# Shaping a minibinder for Gp86

The target is Gp86, from Bifidobacterium: MSNPPKQKGTKFETATVRYLRWAVQDERIDRMALHGTNDTGDITGVLFWGHKVCVECKDTKKPDYAAHYSELTDEMSHLDTEYGVLIQHRKGLGLEHMDGQMVIMTRSMLDRFTAPFATSPVPEVVQMMAEPLNVKGPQLVWIPLRLFAFLLNDLLPLGPDENGEV

The starting design is an 81-residue minibinder: RRERERARARMDRDGDDFQEEIVRLLEEFIEEVKEKKEDSKGDDDEEAEIILQQLKILFKILRDVRDENLDDRDFDEEDDD

A model of the two together, with the target as the first chain:
């Protein structure tokens, strides 16, 4: 059943919330309450080493990554956080394949998400796995949502499907 | 057309070479961690085993997400004028 364009973005937000709740086993992750604007991002309750992560979801066929990133930085300022990402619905990849959705940030931001793990080779490998976006303006890269969730989960196996561990 | 397909494969060589470099990097790190584990006389180094687990998860993510979920690795259409 097709939805209005605004409801289409809501479905992607809901799928993202569900994925992250499963991935890091945290039911506090939820859609952000609306106040007429997206002042602080689309998803609340995402933490990285105790820091709030500003998350903006986009479900567009022709994304304007530079404009979306500028919006994200404003929302990060309002949320008072140094951590933020865009999560973009990837062309040709349905919502049942959330593992592969695009998580977009600057390389500098990816450095922040890998900094706590500096005593291992993981940060270097993650930086090399990040794929550049071919955009004019900010130097953006993307990683798969499963990799981002791995970072959020302190490099532990994701949800029961990955290992079934508790 | 065959000529164009070969030219496209060569133009995408940086992406394929980049993937191969990541695989080699992972293999080098895995071997380095195995050497540390050997120097610590078997199972004394739990840090090495944790790092090996993390590297295996990264390798699985690299393979599963890129190879099985989507063939479209390039978003030139988003920037094309």
């Amino acid at each position: 059943m097709s939805n209005p364009p605004k409801q289409k973005g809501t479905k992607f937000e809901t799928a993202t919330v569900r994925y992250l709740r499963w991935a890091v086993q945290d039911e506090r992750i939820d859609r952000m309450a609306l106040h007429g604007t997206n002042d602080t991002g689309d998803i609340t309750g995402v933490l990285f080493w105790g820091h709030k992560v500003c998350v903006e979801c986009k479900d567009t066929k022709k994304p304007d990554y530079a404009a979306h990133y500028s919006e994200l930085t404003d929302e990060m300022s309002h949320l008072d956080t140094e951590y933020g990402v865009l999560i973009q619905h990837r062309k040709g990849l349905g919502l049942e394949h959330m593992d592969g959705q695009m998580v977009i940030m600057t390389r500098s931001m990816l450095d922040r998400f890998t900094a706590p793990f500096a005593t291992s080779p993981v940060p270097e490998v993650v930086q090399m796995m990040a794929e550049p976006l071919n955009v004019k303006g900010p130097q953006l890269v993307w990683i798969p949502l499963r990799l981002f969730a791995f970072l959020l989960n302190d490099l532990l196996p994701l949800g029961p499907d990955e290992n079934g561990e508790v | 057309r065959r000529e164009r397909e070969r030219a496209r494969a060569r133009m995408d060589r940086d992406g394929d070479d980049f993937q191969e470099e990541i695989v080699r990097l992972l293999e080098e790190f895995i071997e380095e961690v195995k050497e540390k584990k050997e120097d610590s006389k078997g199972d004394d180094d739990e840090e090495a085993e944790i790092i090996l687990q993390q590297l295996k998860i990264l390798f699985k993510i690299l393979r599963d997400v890129r190879d099985e979920n989507l063939d479209d690795r390039d978003f030139d259409e988003e920037d094309d004028d």

The site is largely hydrophobic. The binder's second helix lies against the target's Pro121, Val125, Met128 and Met129, while its third also reaches Val122, Pro144, Leu147, Phe150 and the charged Arg146. Residues numbered above 81 always belong to the target. Every structure and binding effect described here is computed, not measured.

## Round 1: F75R

Is F75R likely to make the binder stickier toward the target? No, predicted binding is about unchanged, and the starting design remains the reference, the best design so far.

The binder's Phe75, late in helix 3, only grazes the target's Arg90, and arginine only grazes Glu96. The pose shifts and the binder's Asp72 gains a hydrogen bond to His97, with no net benefit.

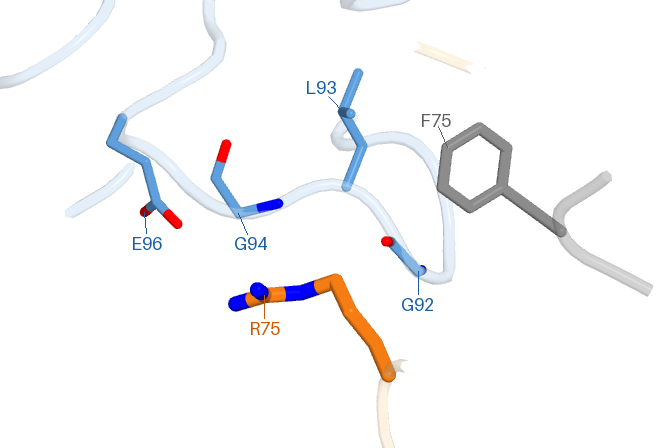
F75R near the target's Leu93 and Glu96, with the old binder laid onto the new pose, the old side chain gray, the new one orange and target residues blue. Here and below, any dashes link polar atoms that lie close in one sampled model; the text follows the consensus of the predictions, so the two can differ.

## Round 2: F29M and V65N

What happens to binding when the binder carries F29M and V65N? It is predicted to improve, and this variant becomes the reference.

In helix 2, Met29 keeps phenylalanine's contacts with the target's Pro121 and Val125 but leaves Glu124. In helix 3, Asn65 rests on Pro144 as valine does and adds hydrogen bonds to Arg90 and Glu131. An amide plausibly suits these polar neighbours, but the edits come together and the pose shifts, so neither earns sole credit.

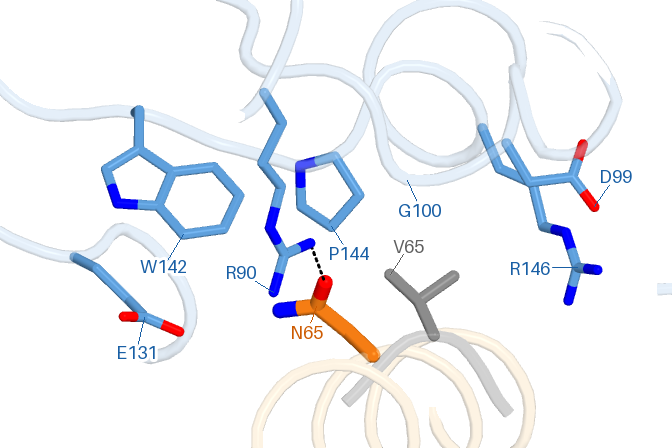
V65N among the target's Arg90, Glu131, Trp142 and Pro144.

## Round 3: I22L

For binding to the target, is the I22L variant an upgrade or a downgrade? It is a predicted upgrade, and the edit is carried forward.

Both side chains reach from helix 2 to the target's Met128 and Met129, so the contacts alone do not explain the gain. Leucine branches farther from the backbone and generally favors helices, which may give a better fit.

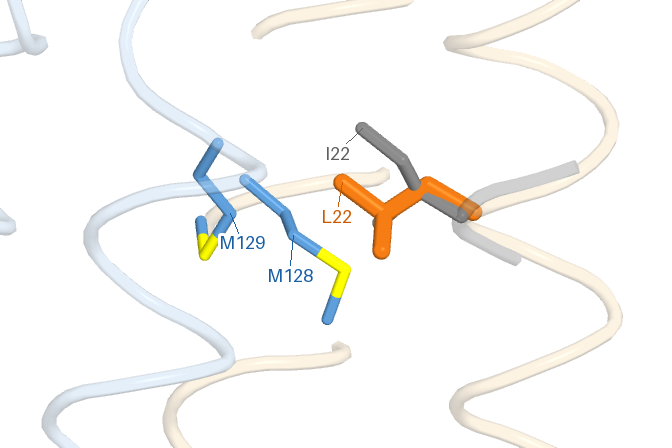
I22L beside the target's Met128 and Met129.

## Round 4: Q54Y

Is the effect of Q54Y on affinity enhancing, neutral or detrimental? It is computed to be strongly detrimental, so the reference stays.

The binder's Gln54, in helix 3, fits against the target's Val122, Phe150 and Leu155. With tyrosine, the binder cannot be placed reliably. The rigid ring may be too bulky for this space, however hydrophobic its walls.

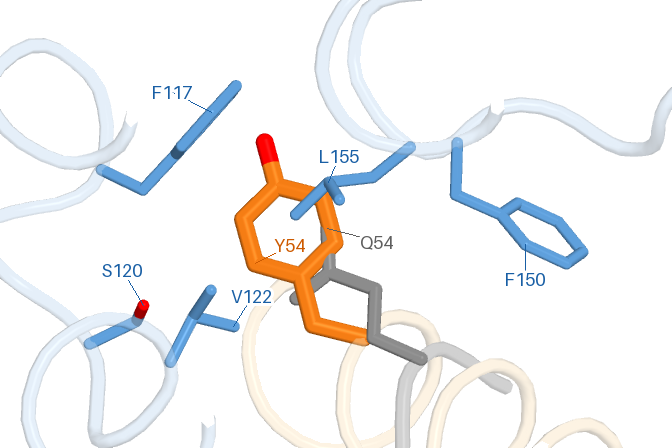
Q54Y with the target's Val122, Phe150 and Leu155.

## Round 5: E68N and D71I

Do E68N and D71I improve complementarity with the target? Yes, modelled binding improves, and both helix 3 edits join the reference.

Asn68 keeps glutamate's contact with the target's Leu93 and adds a hydrogen bond to Asp99. Ile71 also settles on Leu93, whereas Asp71 has no lasting partner. Nearby, the binder's Asp72 and Phe75 gain packing against Arg90 and Gly92, respectively. Shedding negative charge near Asp99 and covering Leu93 could both help.

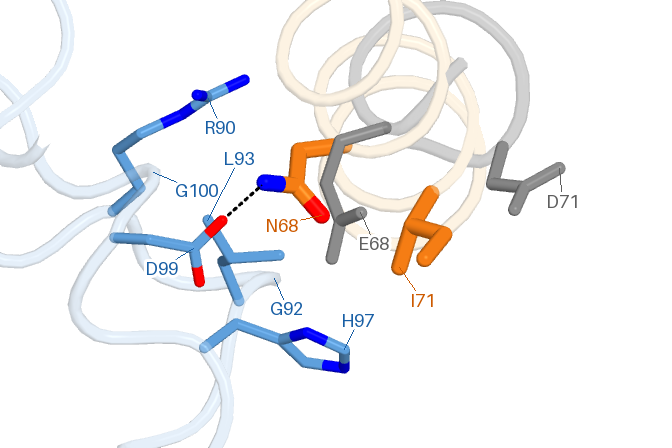
E68N and D71I near the target's Leu93, His97 and Asp99.

## Round 6: I57M and I61A

Do I57M and I61A leave affinity intact? No, predicted affinity drops sharply, and neither is kept.

In helix 3, Met57 retains isoleucine's partners, the target's Phe150 and Pro157. Ala61 still meets Arg146 but no longer reaches Met129 or Leu147. A gap in the hydrophobic interface is a likely cause, though I61A is not tested alone. A new salt bridge from the binder's Arg4 to Glu124 does not rescue the variant.

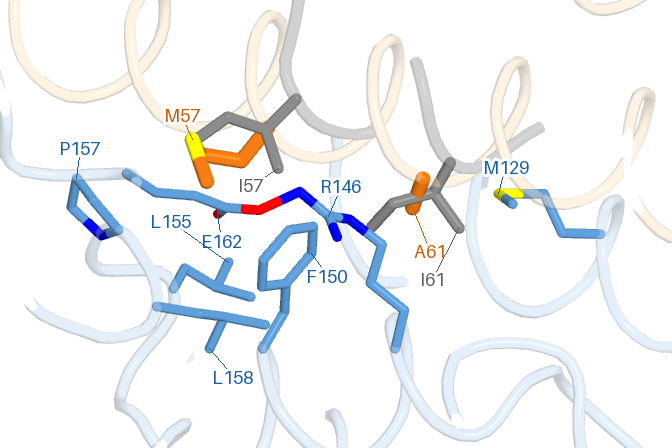
I57M and I61A with the target's Met129, Arg146, Phe150 and Pro157.

## Round 7: F18K and D80N

Are F18K and D80N likely to make the binder stickier? No, binding is expected to stay much the same, and the reference stands.

In helix 2, Phe18 leans on the target's Met128. Lysine instead hydrogen-bonds to the backbone of Met128 and Ala130 and forms a salt bridge with Glu131. Meanwhile the binder's Asn65 loses its bond to Glu131 and Ile61 parts from Met129, so gains and losses may cancel. Position 80, in the binder's tail, makes no lasting contact either way.

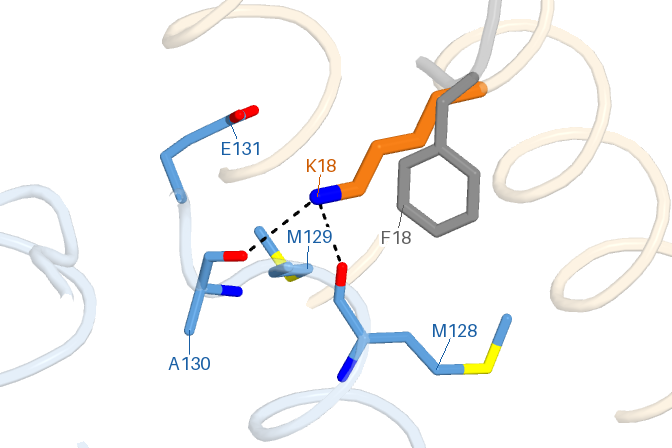
F18K beside the target's Met128, Ala130 and Glu131.

## Round 8: K60E and D72V

What happens to binding with K60E and D72V? It stays about level in the prediction, and the reference is unchanged.

Both lie in helix 3. Glu60 turns lysine's like-charge encounter with the target's Arg146 into a salt bridge. Val72, however, gives up aspartate's salt bridge to Arg90 and hydrogen bond to the Gly92 backbone, and merely brushes that loop. One edit may offset the other.

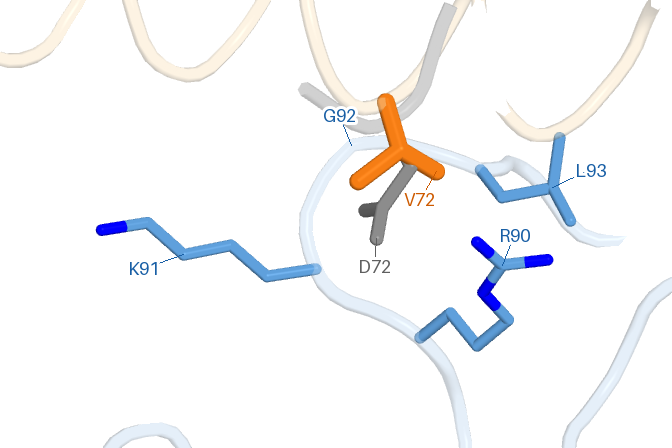
D72V near the target's Arg90, Lys91, Gly92 and Leu93.

## Round 9: I51A and D72E

Is the variant with I51A and D72E an upgrade or a downgrade? It is a predicted downgrade and is set aside.

Early in helix 3, Ala51 still touches the target's Pro121, though it offers less surface than isoleucine. The longer Glu72 keeps the Arg90 salt bridge but loses aspartate's packing there and its bond to Gly92. The binder's Asn65 also lets go of Glu131. Either edit could be loosening the fit.

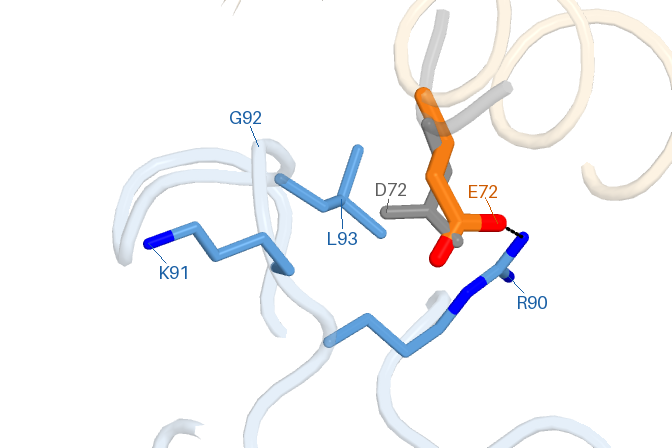
D72E beside the target's Arg90 and Gly92.

## Round 10: N68L and D81Q

Are N68L and D81Q enhancing, neutral or detrimental for affinity? Together they are computed to be neutral, so the reference holds.

Leu68 stays on the target's Leu93 and trades asparagine's hydrogen bond to Asp99 for packing against His97 and Asp99, apparently a fair exchange. At the binder's tip, Asp81 only skims the target's Lys61, and glutamine finds no steady partner.

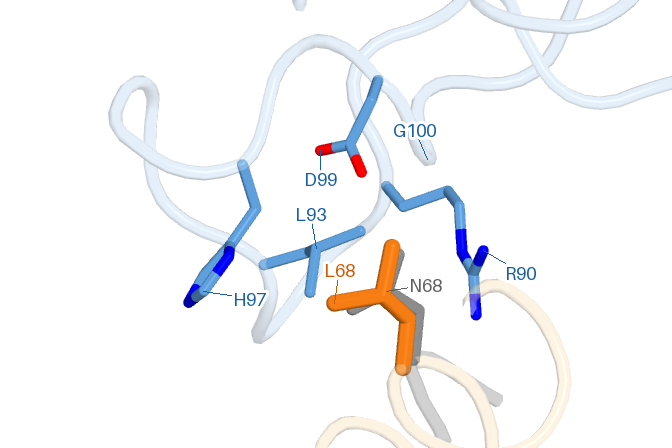
N68L among the target's Leu93, His97 and Asp99.

## Round 11: I57S and D81G

Do I57S and D81G improve complementarity at the interface? No, modelled binding is essentially unchanged, and neither is adopted.

The small Ser57 still meets the target's Phe150 but loses isoleucine's contact with Pro157, while Gly81 gives up only a glancing touch. The binder's position 57 seems not to require a large hydrophobic side chain.

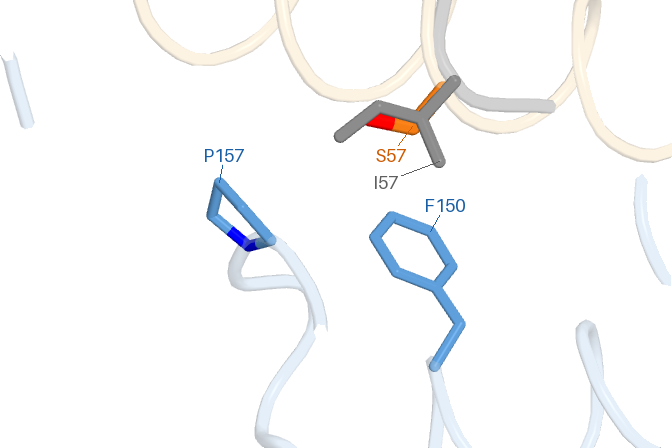
I57S with the target's Phe150 and Pro157.

## Round 12: M29E

Does M29E leave the binder's affinity intact? No, predicted affinity drops, and the reference keeps methionine.

The binder's Met29 covers the target's Pro121 and Val125, whereas glutamate hardly reaches Pro121. A carboxylate probably prefers water to this nonpolar patch, leaving it uncovered.

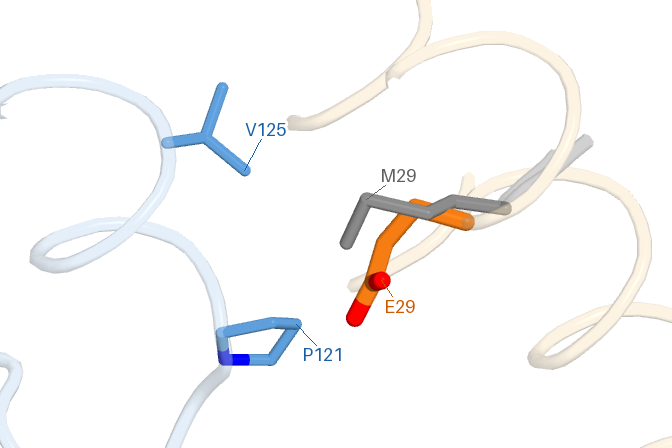
M29E near the target's Pro121 and Val125.

## Round 13: L58I and L62F

Are L58I and L62F likely to make the binder stickier? No, it is predicted to be far less sticky, and both leucines stay.

From the middle of helix 3, Leu58 touches the target's Val122, Val125, Met129 and Phe150. Isoleucine keeps only Val122 and Phe150. Phe62 meets Met129 as leucine does, but the binder's Gln54, Lys60 and Ile61 all lose packing. Altered branching, a larger ring or both may keep the helix from seating closely.

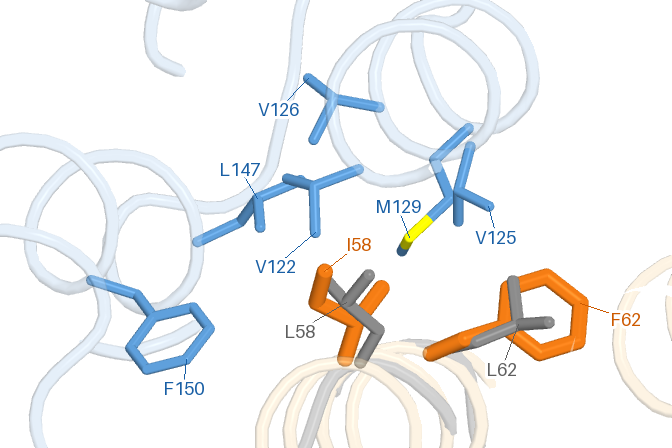
L58I and L62F with the target's Val122, Val125, Met129 and Phe150.

## Round 14: A9F

What happens to binding when the binder carries A9F? It is expected to stay level, so the edit is not carried forward.

In helix 1, Ala9 has no stable contact, while phenylalanine reaches the target's Met128. The binder's Phe18, Leu22 and Leu25 already cover that residue, so another ring may add little. The binder's Lys60 also loses its packing against Arg146.

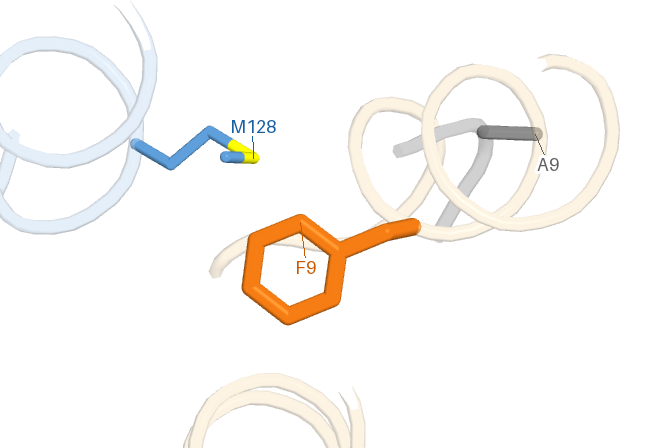
A9F near the target's Met128, with the old binder laid onto the new pose.

## Round 15: L58Q

For binding, is the L58Q variant an upgrade or a downgrade? It is a large predicted downgrade, and the reference remains.

The binder's Leu58 nests among the target's Val122, Val125, Met129 and Phe150, and with glutamine no trustworthy arrangement of the complex emerges. Those side chains offer an amide no good hydrogen-bonding partner, which probably makes it costly to bury.

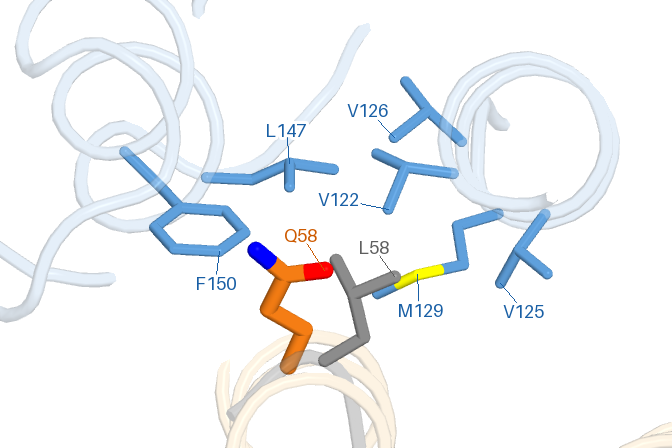
L58Q among the target's Val122, Val125, Met129 and Phe150, with the variant laid onto the earlier design's pose.

## Round 16: F18L and L26Y

Is the effect of F18L and L26Y enhancing, neutral or detrimental? It is strongly detrimental to computed affinity, and both are dropped.

In helix 2, Phe18 rests on the target's Met128 and Leu26 on Val125, but neither replacement holds a steady contact. Leucine may be too short at 18, or tyrosine too large at 26. Round 7 tolerates replacing Phe18, but lysine brings bonds of its own, so the cause here stays open.

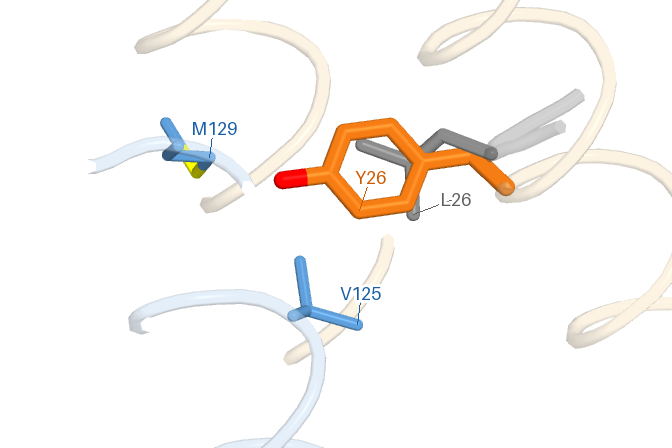
L26Y near the target's Val125 and Met129.

## What Gp86 wants from a binder

The best design comes from round 5 and carries I22L, F29M, V65N, E68N and D71I: RRERERARARMDRDGDDFQEELVRLLEEMIEEVKEKKEDSKGDDDEEAEIILQQLKILFKILRDNRDNNLIDRDFDEEDDD

It is predicted to bind far better than the starting design, with a confidently modelled interface.

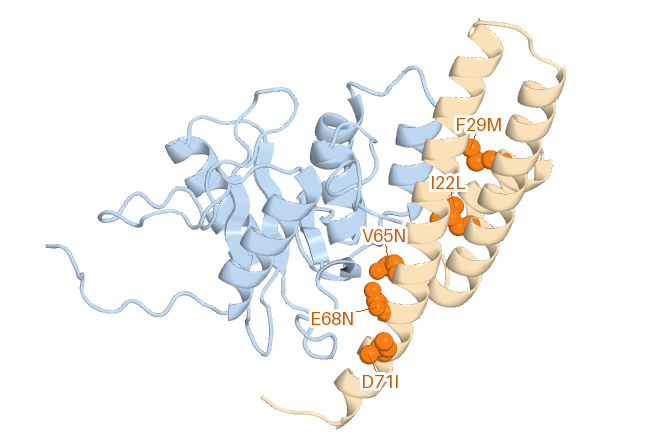
The whole final complex, with the target pale blue, the binder pale orange and side chains that differ from the start as orange spheres.

The predictions favor a closely fitted hydrophobic centre. The binder's Leu58, Ile61 and Leu62 cover the patch around the target's Met129 and Phe150, with Gln54 alongside, while Phe18, Leu22, Leu25, Leu26 and Met29 line the stretch from Pro121 to Met129.

At the rim they favor mixed chemistry: the binder's Asn65 near Glu131, Asp64 paired with Arg146, Asp72 with Arg90, and Ile71 on Leu93. Judging from paired edits, position 68 accepts asparagine or leucine, and position 57 tolerates serine.

They disfavor glutamine at the binder's position 58, glutamate at 29 and tyrosine at 54. Variants that shrink Ile61 or reshape the side chains at 58 and 62, or at 18 and 26, also fare badly. Extra contacts do not guarantee a gain, so the predictions favor preserving the central fit while matching the polar groups around it.